# Designing a minibinder against a WbqC family protein

A loop tyrosine, preceded by two glycines, marked the site on the target, a bacterial WbqC family protein. A 90-residue minibinder met this site with its second and third helices and the loop between them. Every structure and binding effect described here was computed, not measured.

Target sequence: MKIAVMQPYFFPYIGYWQLINIVDIFVIYDDVSFIKGGYINRNSLLNKSNAQLITLELFGASSNKKINDINLGDNRNKLLKTIKQNYSKAPFYNNILPLIEEIINNNEKKLHKFLAFSLIEVSKYLNIKTNFIYSSEIKNNKSLNAQDRLIEISKILNATEFINPIGGIELYDREVFSKNMINLSFLKTSKISYNQFNDNFVSNLSIIDVLMFNDKEQIKSILEMNKLI

Starting design: MSFLEEVEELVENMDFEELRRFFLRVVRAINNKSNINVSFDDFESFSDEEYLEGMEEVLKFYDKKLSPDENKDEREILRLVIKRYKKLLQ

Modelled complex:
């Protein structure tokens, strides 16, 4: 049993989807504090030759709230207009736009449920079979420190492998996981490029960019361009 | 030389990758001592500017949740790392 535990992100970049694809259960970490400055409610699109940051507006967000206590703001129509403007000439625009519209026009008011819906719907499109669950729905000791809580969640789910993104390699101790009969690995995304509008490739954009410029078979290959360390 | 002066000298010789790794080691220490569950974006997809914003938000979170004496040295180390990171961006 392989698991990952991650904060939900707004249309995350390809590495996030590689992580979803490689595990059996993806735990949406919805009961931790909301901290600004990440990709929970923002990401980047292509705009001509540059990255353009877009933000999903939130109502009353603060670090005093858990992610699962945050409501969406009201900028979804504006976000959809931006996506349409930036990608109207992309090769797969007409195929992908209905998926994006379904996600953005979803009536959900809760941030964590909206993001979970988006992760599930894009995963379905990509034929990713991974099961999604919320950390808030796992009965566990929430007073544990960060690492010990992940180990407890892993034990409750009968996981023998815990996979984290490579950027967090310093946050967790492989030996502590190993003493608990859990193999801790770190996913490193290989260098990825594909055709965009221009000759200079703009990397690390939202999955929206990947979907607009690549068909399912290309994306299936891209999902495999990683290694575990 | 004081402990923090030694840390400041060490930090002045770090590049972005070294600063990110050091920042996360200190975060781990604070989380373990204070039973705090801070989750920070761990993907290598962050630009240097985006990572700085995240580092500042994590430090703000600790300053809000911890009393003035809790993890005082660790939080000062985070401030030194952020200061150097800003200098590299200029």
């Amino acid at each position: 049993m392989k698991i990952a535990v991650m904060q939900p992100y707004f249309f995350p970049y390809i590495g996030y989807w590689q992580l979803i694809n490689i595990v059996d259960i993806f735990v949406i970490y919805d009961d931790v504090s909301f901290i600004k400055g990440g990709y929970i409610n923002r990401n980047s699109l292509l705009n001509k030759s540059n990255a353009q940051l877009i933000t999903l507006e939130l109502f009353g967000a603060s670090s005093n709230k858990k992610i699962n206590d945050i409501n969406l703001g009201d900028n979804r129509n504006k976000l959809l207009k931006t996506i349409k403007q930036n990608y109207s000439k992309a090769p797969f625009y007409n195929n992908i736009l209905p998926l994006i519209e379904e996600i953005i026009n979803n009536n959900e008011k809760k941030l964590h449920k909206f993001l979970a819906f988006s992760l599930i719907e894009v995963s379905k499109y990509l034929n990713i079979k991974t099961n999604f669950i919320y950390s808030s729905e796992i009965k566990n000791n929430k007073s544990l420190n960060a690492q010990d809580r992940l180990i407890e969640i892993s034990k409750i789910l009968n996981a023998t492998e815990f996979i984290n993104p490579i950027g967090g390699i310093e946050l967790y101790d492989r030996e502590v996981f190993s003493k608990n009969m859990i193999n801790l690995s770190f996913l490193k995304t290989s260098k990825i490029s594909y055709n965009q509008f221009n000759d200079n490739f703009v990397s690390n954009l939202s999955i929206i960019d990947v979907l607009m410029f690549n068909d399912k078979e290309q994306i299936k290959s891209i999902l495999e361009m990683n290694k575990l360390i | 030389m004081s402990f923090l002066e030694e840390v400041e000298e060490l930090v002045e010789n770090m590049d972005f990758e070294e600063l990110r790794r050091f920042f996360l080691r200190v975060v781990r220490a604070i989380n373990n001592k204070s039973n705090i569950n801070v989750s920070f974006d761990d993907f290598e997809s962050f630009s240097d500017e985006e990572y700085l914003e995240g580092m500042e938000e994590v430090l703000k979170f600790y300053d809000k949740k911890l009393s003035p004496d809790e993890n005082k040295d660790e939080r000062e180390i985070l401030r030194l790392v952020i200061k150097r990171y800003k200098k590299l961006l200029q």

Each trial was compared with the parent sequence, the best design up to that point. Binder residues are identified by position, while names such as Y39 always denote target residues.

## The third helix and the loop

Trial 1 changed I to L at position 36, E to W at 50 and G to Q at 54. The glutamate had hydrogen-bonded to Y39, while the isoleucine grazed A146 and the glycine G37. The design was predicted to bind better and became the parent sequence. Tryptophan lay against Y39, R42, N43 and L53, whereas the other new residues made only glancing contacts. Its broad ring probably helped, although no trial tested it alone.

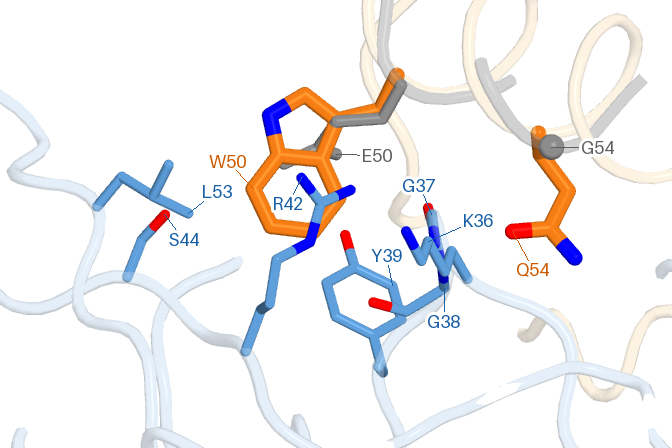
E to W at 50 and G to Q at 54 near G37, Y39, R42 and L53, with old side chains gray, new ones orange and target residues blue. These views use one predicted model apiece and draw its polar contacts as dashes; some don't hold up in repeat predictions, and the text doesn't count them.

Trial 2 changed L to F at position 36, D to Y at 41 and D to F at 42. The leucine had grazed A146, the first aspartate had contacted M6, Q7 and Y9, and the second had shared a backbone hydrogen bond with G167. The result was a poorer predicted binder. The G167 bond survived, but position 36 lost contact and position 41 traded the Q7 backbone for that of V5. Three added rings may have suited this loop badly.

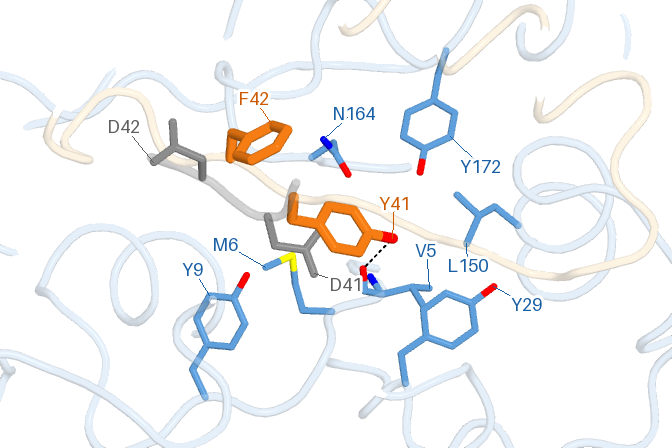
D to Y at 41 and D to F at 42, near V5, M6, Y9 and N164.

## The second helix and other contacts

Trial 3 introduced L to V at position 24, R to K at 28 and E to H at 44. The leucine had touched L171 and the glutamate I166, while the arginine hydrogen-bonded to the backbones of E170 and Y172. Predicted binding was about the same, and the parent sequence stayed. Valine and histidine kept the old partners, and lysine formed a salt bridge with D173, perhaps offsetting the lost backbone bonds.

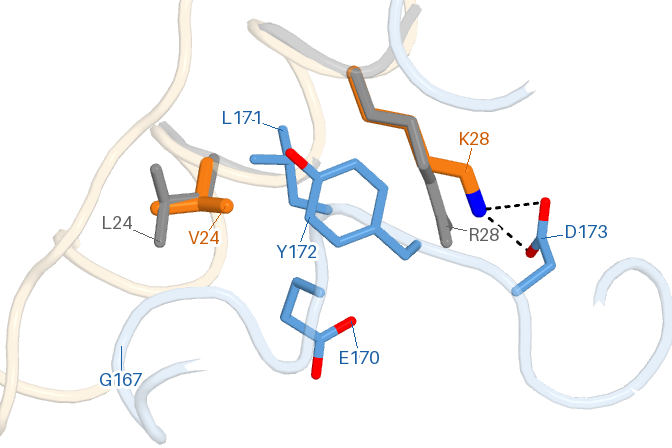
R to K at 28 and L to V at 24, beside E170, L171 and D173.

Trial 4 repeated R to K at position 28, with D to E at 42, on G167, and F to N at 46, on Y39. This combination was predicted to bind worse. Lysine again reached D173, glutamate kept the G167 bond, and asparagine hydrogen-bonded to Y39. Since lysine had been tolerated before, the loop mutations were the likelier cause.

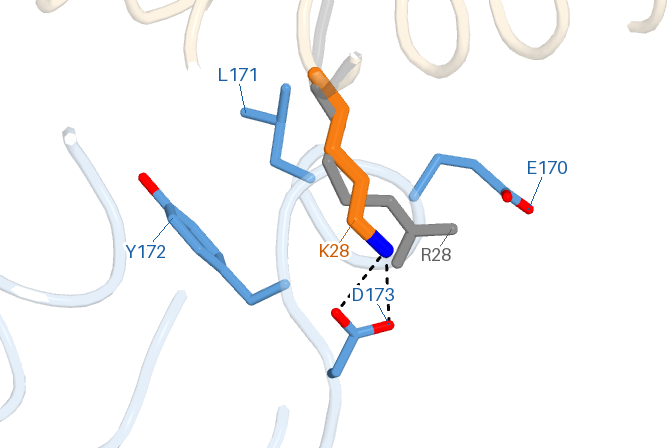
R to K at 28, with E170, Y172 and D173.

Trial 5 combined L to K at position 24, E to D at 57 and K to T at 65, which had contacted L171, K36 and N64, respectively. It gave a poorer predicted binder. Lysine and aspartate gained hydrogen bonds to the backbones of G167 and K36, but threonine lost N64 and position 27 left L171. The added bonds apparently did not cover the losses.

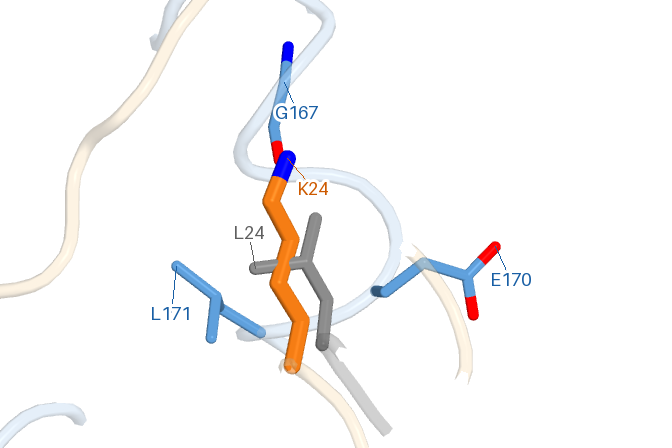
L to K at 24, with G167, E170 and L171.

## Contacts along both helices

Trial 6 changed only F to N at position 61, whose ring had rested on S33, I35 and S63. The variant was predicted to bind far worse. Asparagine only hydrogen-bonded to S63, and positions 64 and 65 lost their bonds to N64. The ring probably both covered nonpolar I35 and steadied the end of the helix.

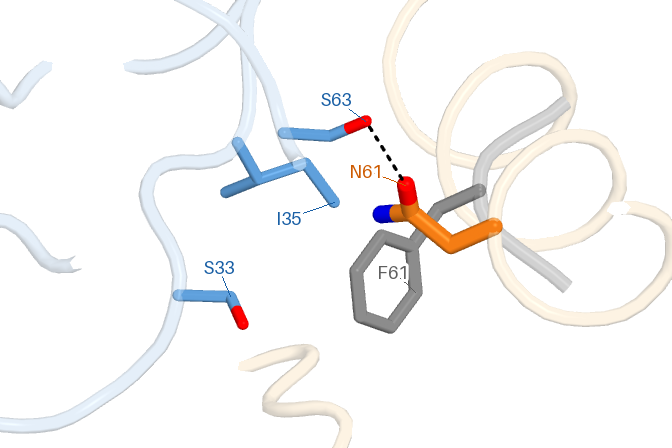
F to N at 61, with S33, I35 and S63.

Trial 7 made R to S at position 21, R to E at 25 and K to E at 64. Both arginines had formed salt bridges with E170, and the lysine had hydrogen-bonded to S63 and N64. Predicted binding was worse. Serine hydrogen-bonded to E170, position 64 kept only S63, and position 25 brought a negative charge close to E170, suggesting that repulsion had replaced attraction.

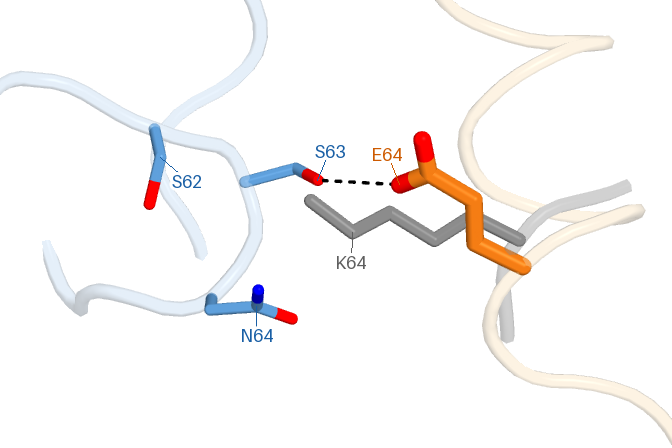
K to E at 64, with S62, S63 and N64.

Trial 8 tested V to I at position 27, S to T at 45 and W to Y at 50. The valine had touched L171, the serine Y13, Y39 and N204, and the tryptophan the patch around Y39. The design was a poorer predicted binder. Isoleucine merely brushed L171, threonine kept only Y13, and tyrosine missed R42 and N43. Any of these losses could have contributed.

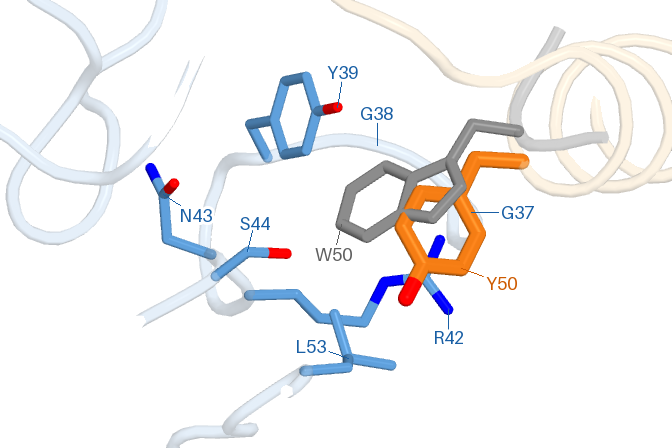
W to Y at 50, with Y39, R42, N43 and L53.

Trial 9 changed L to Y at position 24, D to E at 42 and K to D at 65, formerly partners of L171, G167 and N64. It was predicted to bind worse. Tyrosine kept L171 and glutamate added hydrogen bonds to N164 and G168, but position 65 lost N64 and position 41 left M6. Burying the glutamate's charge may also have carried a cost.

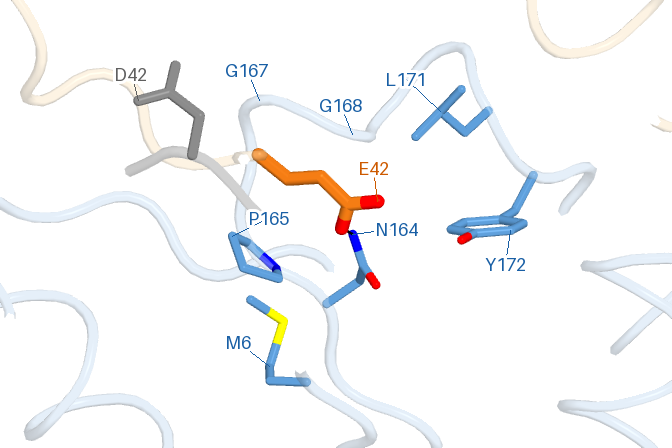
D to E at 42, with N164, G167 and G168.

## The central loop

Trial 10 introduced L to F at position 24, E to T at 44 and S to G at 45. The leucine had touched L171, the glutamate I166, and the serine Y13, Y39 and N204. The design was predicted to bind about as well and was not adopted. Phenylalanine kept L171, while glycine only brushed Y39. Threonine took over the Y13 contact, possibly compensating.

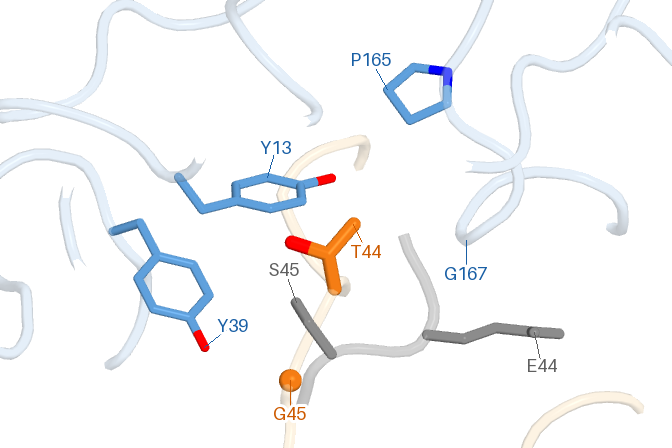
E to T at 44 and S to G at 45 near Y13 and Y39, with the old binder overlaid on the new pose.

Trial 11 made one mutation, F to M at position 46, which had lain against Y39. This was a better predicted binder and became the parent sequence. Methionine kept the Y39 contact, position 54 gained a hydrogen bond to the K36 backbone, and position 64 lost its bond to N64. A flexible nonpolar chain may have fitted here more easily than a rigid ring.

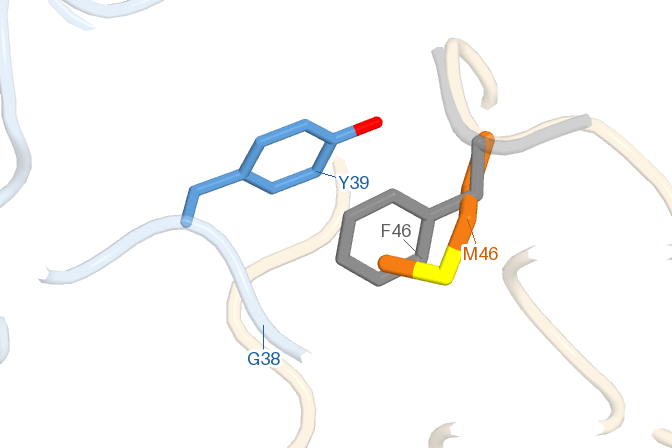
F to M at 46, with G38 and Y39.

Trial 12 combined D to M at position 41, F to P at 43 and K to R at 64. The aspartate had contacted M6, Q7 and Y9, and the lysine S63, while the phenylalanine sat among M6, Y13, G15, Y16, L19, P165 and L187. Predicted binding worsened. Arginine kept S63, but proline only grazed I166 and G167, and position 42 lost its backbone bond. Methionine reached Y13, Y16 and P165, apparently an incomplete substitute for the ring.

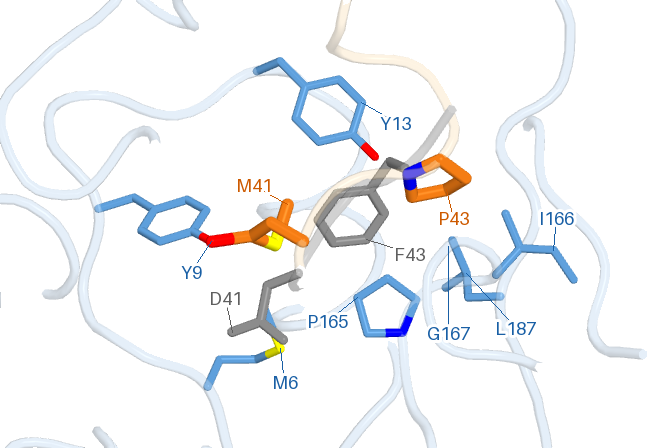
F to P at 43 and D to M at 41, near M6, Y13, P165 and L187.

## The flanking helices and their partners

Trial 13 changed R to Q at position 25, a salt-bridge partner of E170. The variant was predicted to bind worse. Glutamine still hydrogen-bonded to E170, suggesting that the charge itself mattered, although the binder's loop also lost bonds to Q7 and K188.

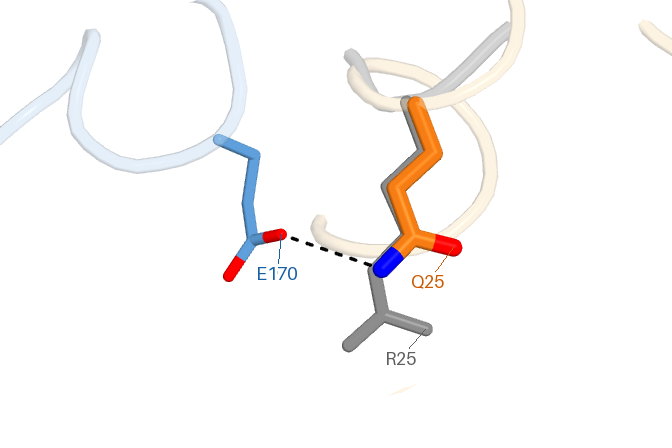
R to Q at 25, with E170.

Trial 14 tested F to Y at position 61, on S33, I35 and S63. Predicted binding was essentially unchanged, and the parent sequence stayed. Tyrosine kept all three contacts and added a hydrogen bond to S33. Taken with the asparagine result, this pointed to the ring as the useful feature.

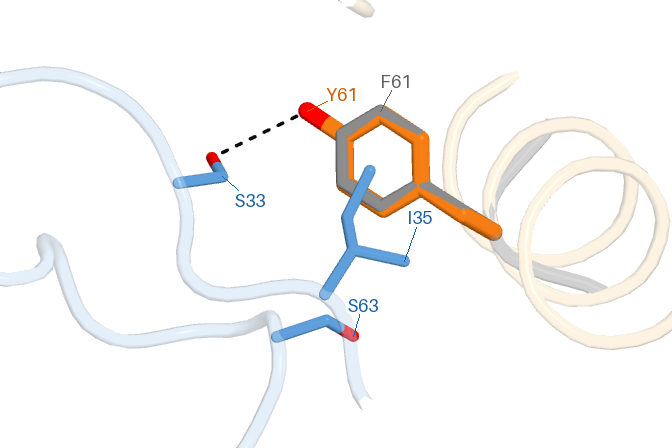
F to Y at 61, with S33, I35 and S63.

Trial 15 made E to H at position 57 and K to S at both 64 and 65, which had contacted K36, S63 and N64, respectively. It produced a far poorer predicted binder. Histidine lay against K36 and G37 and position 64 kept S63, but the binder's bonds to N64 and Q7 disappeared. Removing the negative charge near K36 may have added to the loss.

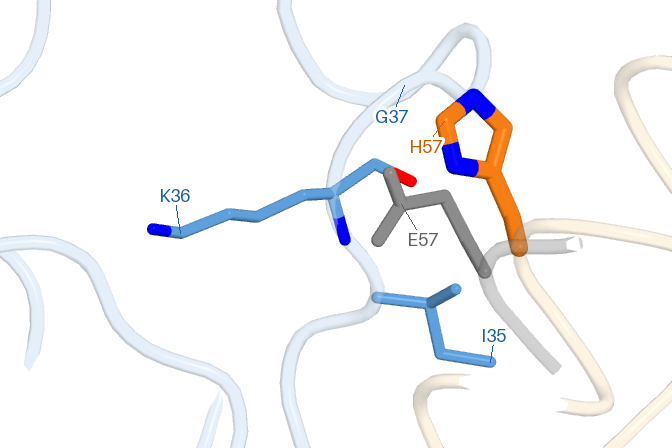
E to H at 57, with I35, K36 and G37.

Trial 16 changed L to F at position 24 and V to A at 27, both on L171, and E to P at 44, which had touched I166 and formed a salt bridge with K188. The design was predicted to bind far worse. Phenylalanine kept L171, alanine lost it, proline met Y13, and position 37 left Y29. Since the phenylalanine and other residues at 44 had been tolerated, the short alanine or proline's constrained backbone was the likelier cause.

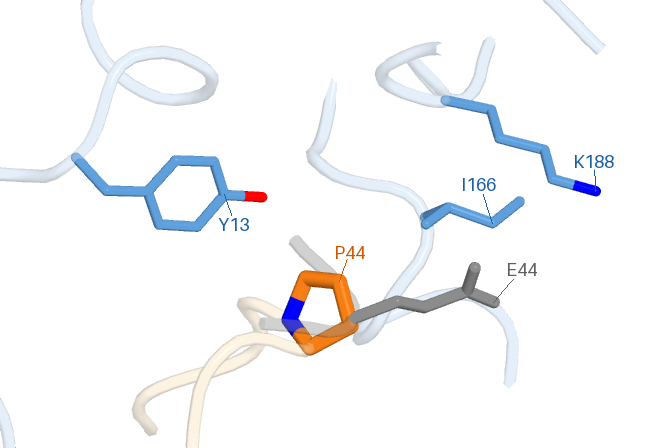
E to P at 44, with Y13, I166 and K188.

## The whole interface

The best design came from trial 11 and was predicted to bind far better than the start. It carried I to L at position 36, F to M at 46, E to W at 50 and G to Q at 54.

Final design: MSFLEEVEELVENMDFEELRRFFLRVVRAINNKSNLNVSFDDFESMSDEWYLEQMEEVLKFYDKKLSPDENKDEREILRLVIKRYKKLLQ

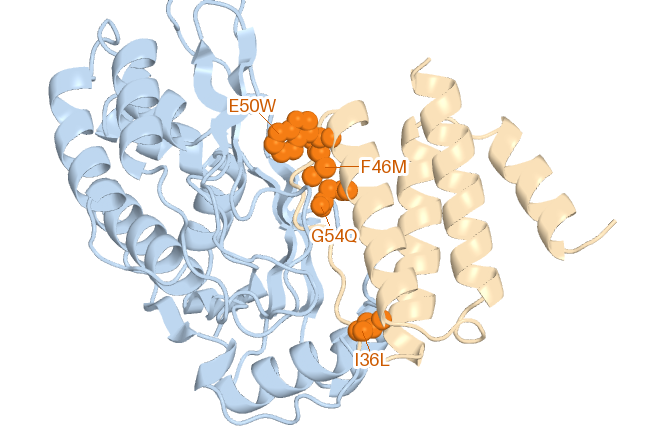
The final complex, with the target pale blue, the binder pale orange and mutated side chains as orange spheres.

The predictions favored an aromatic ring at position 61 against I35, methionine at 46 against Y39 and arginine at 25 opposite E170, each supported by single mutations. Combined mutations suggested keeping phenylalanine at 43 in its nonpolar pocket, tryptophan at 50 across Y39 and R42, valine at 27 on L171 and lysine at 65 near N64. Positions 24, 28, 44 and 45 tolerated some substitutions. The predictions disfavored designs with proline in the loop, negative charge facing E170, or hydrogen bonds gained at the expense of nonpolar contact.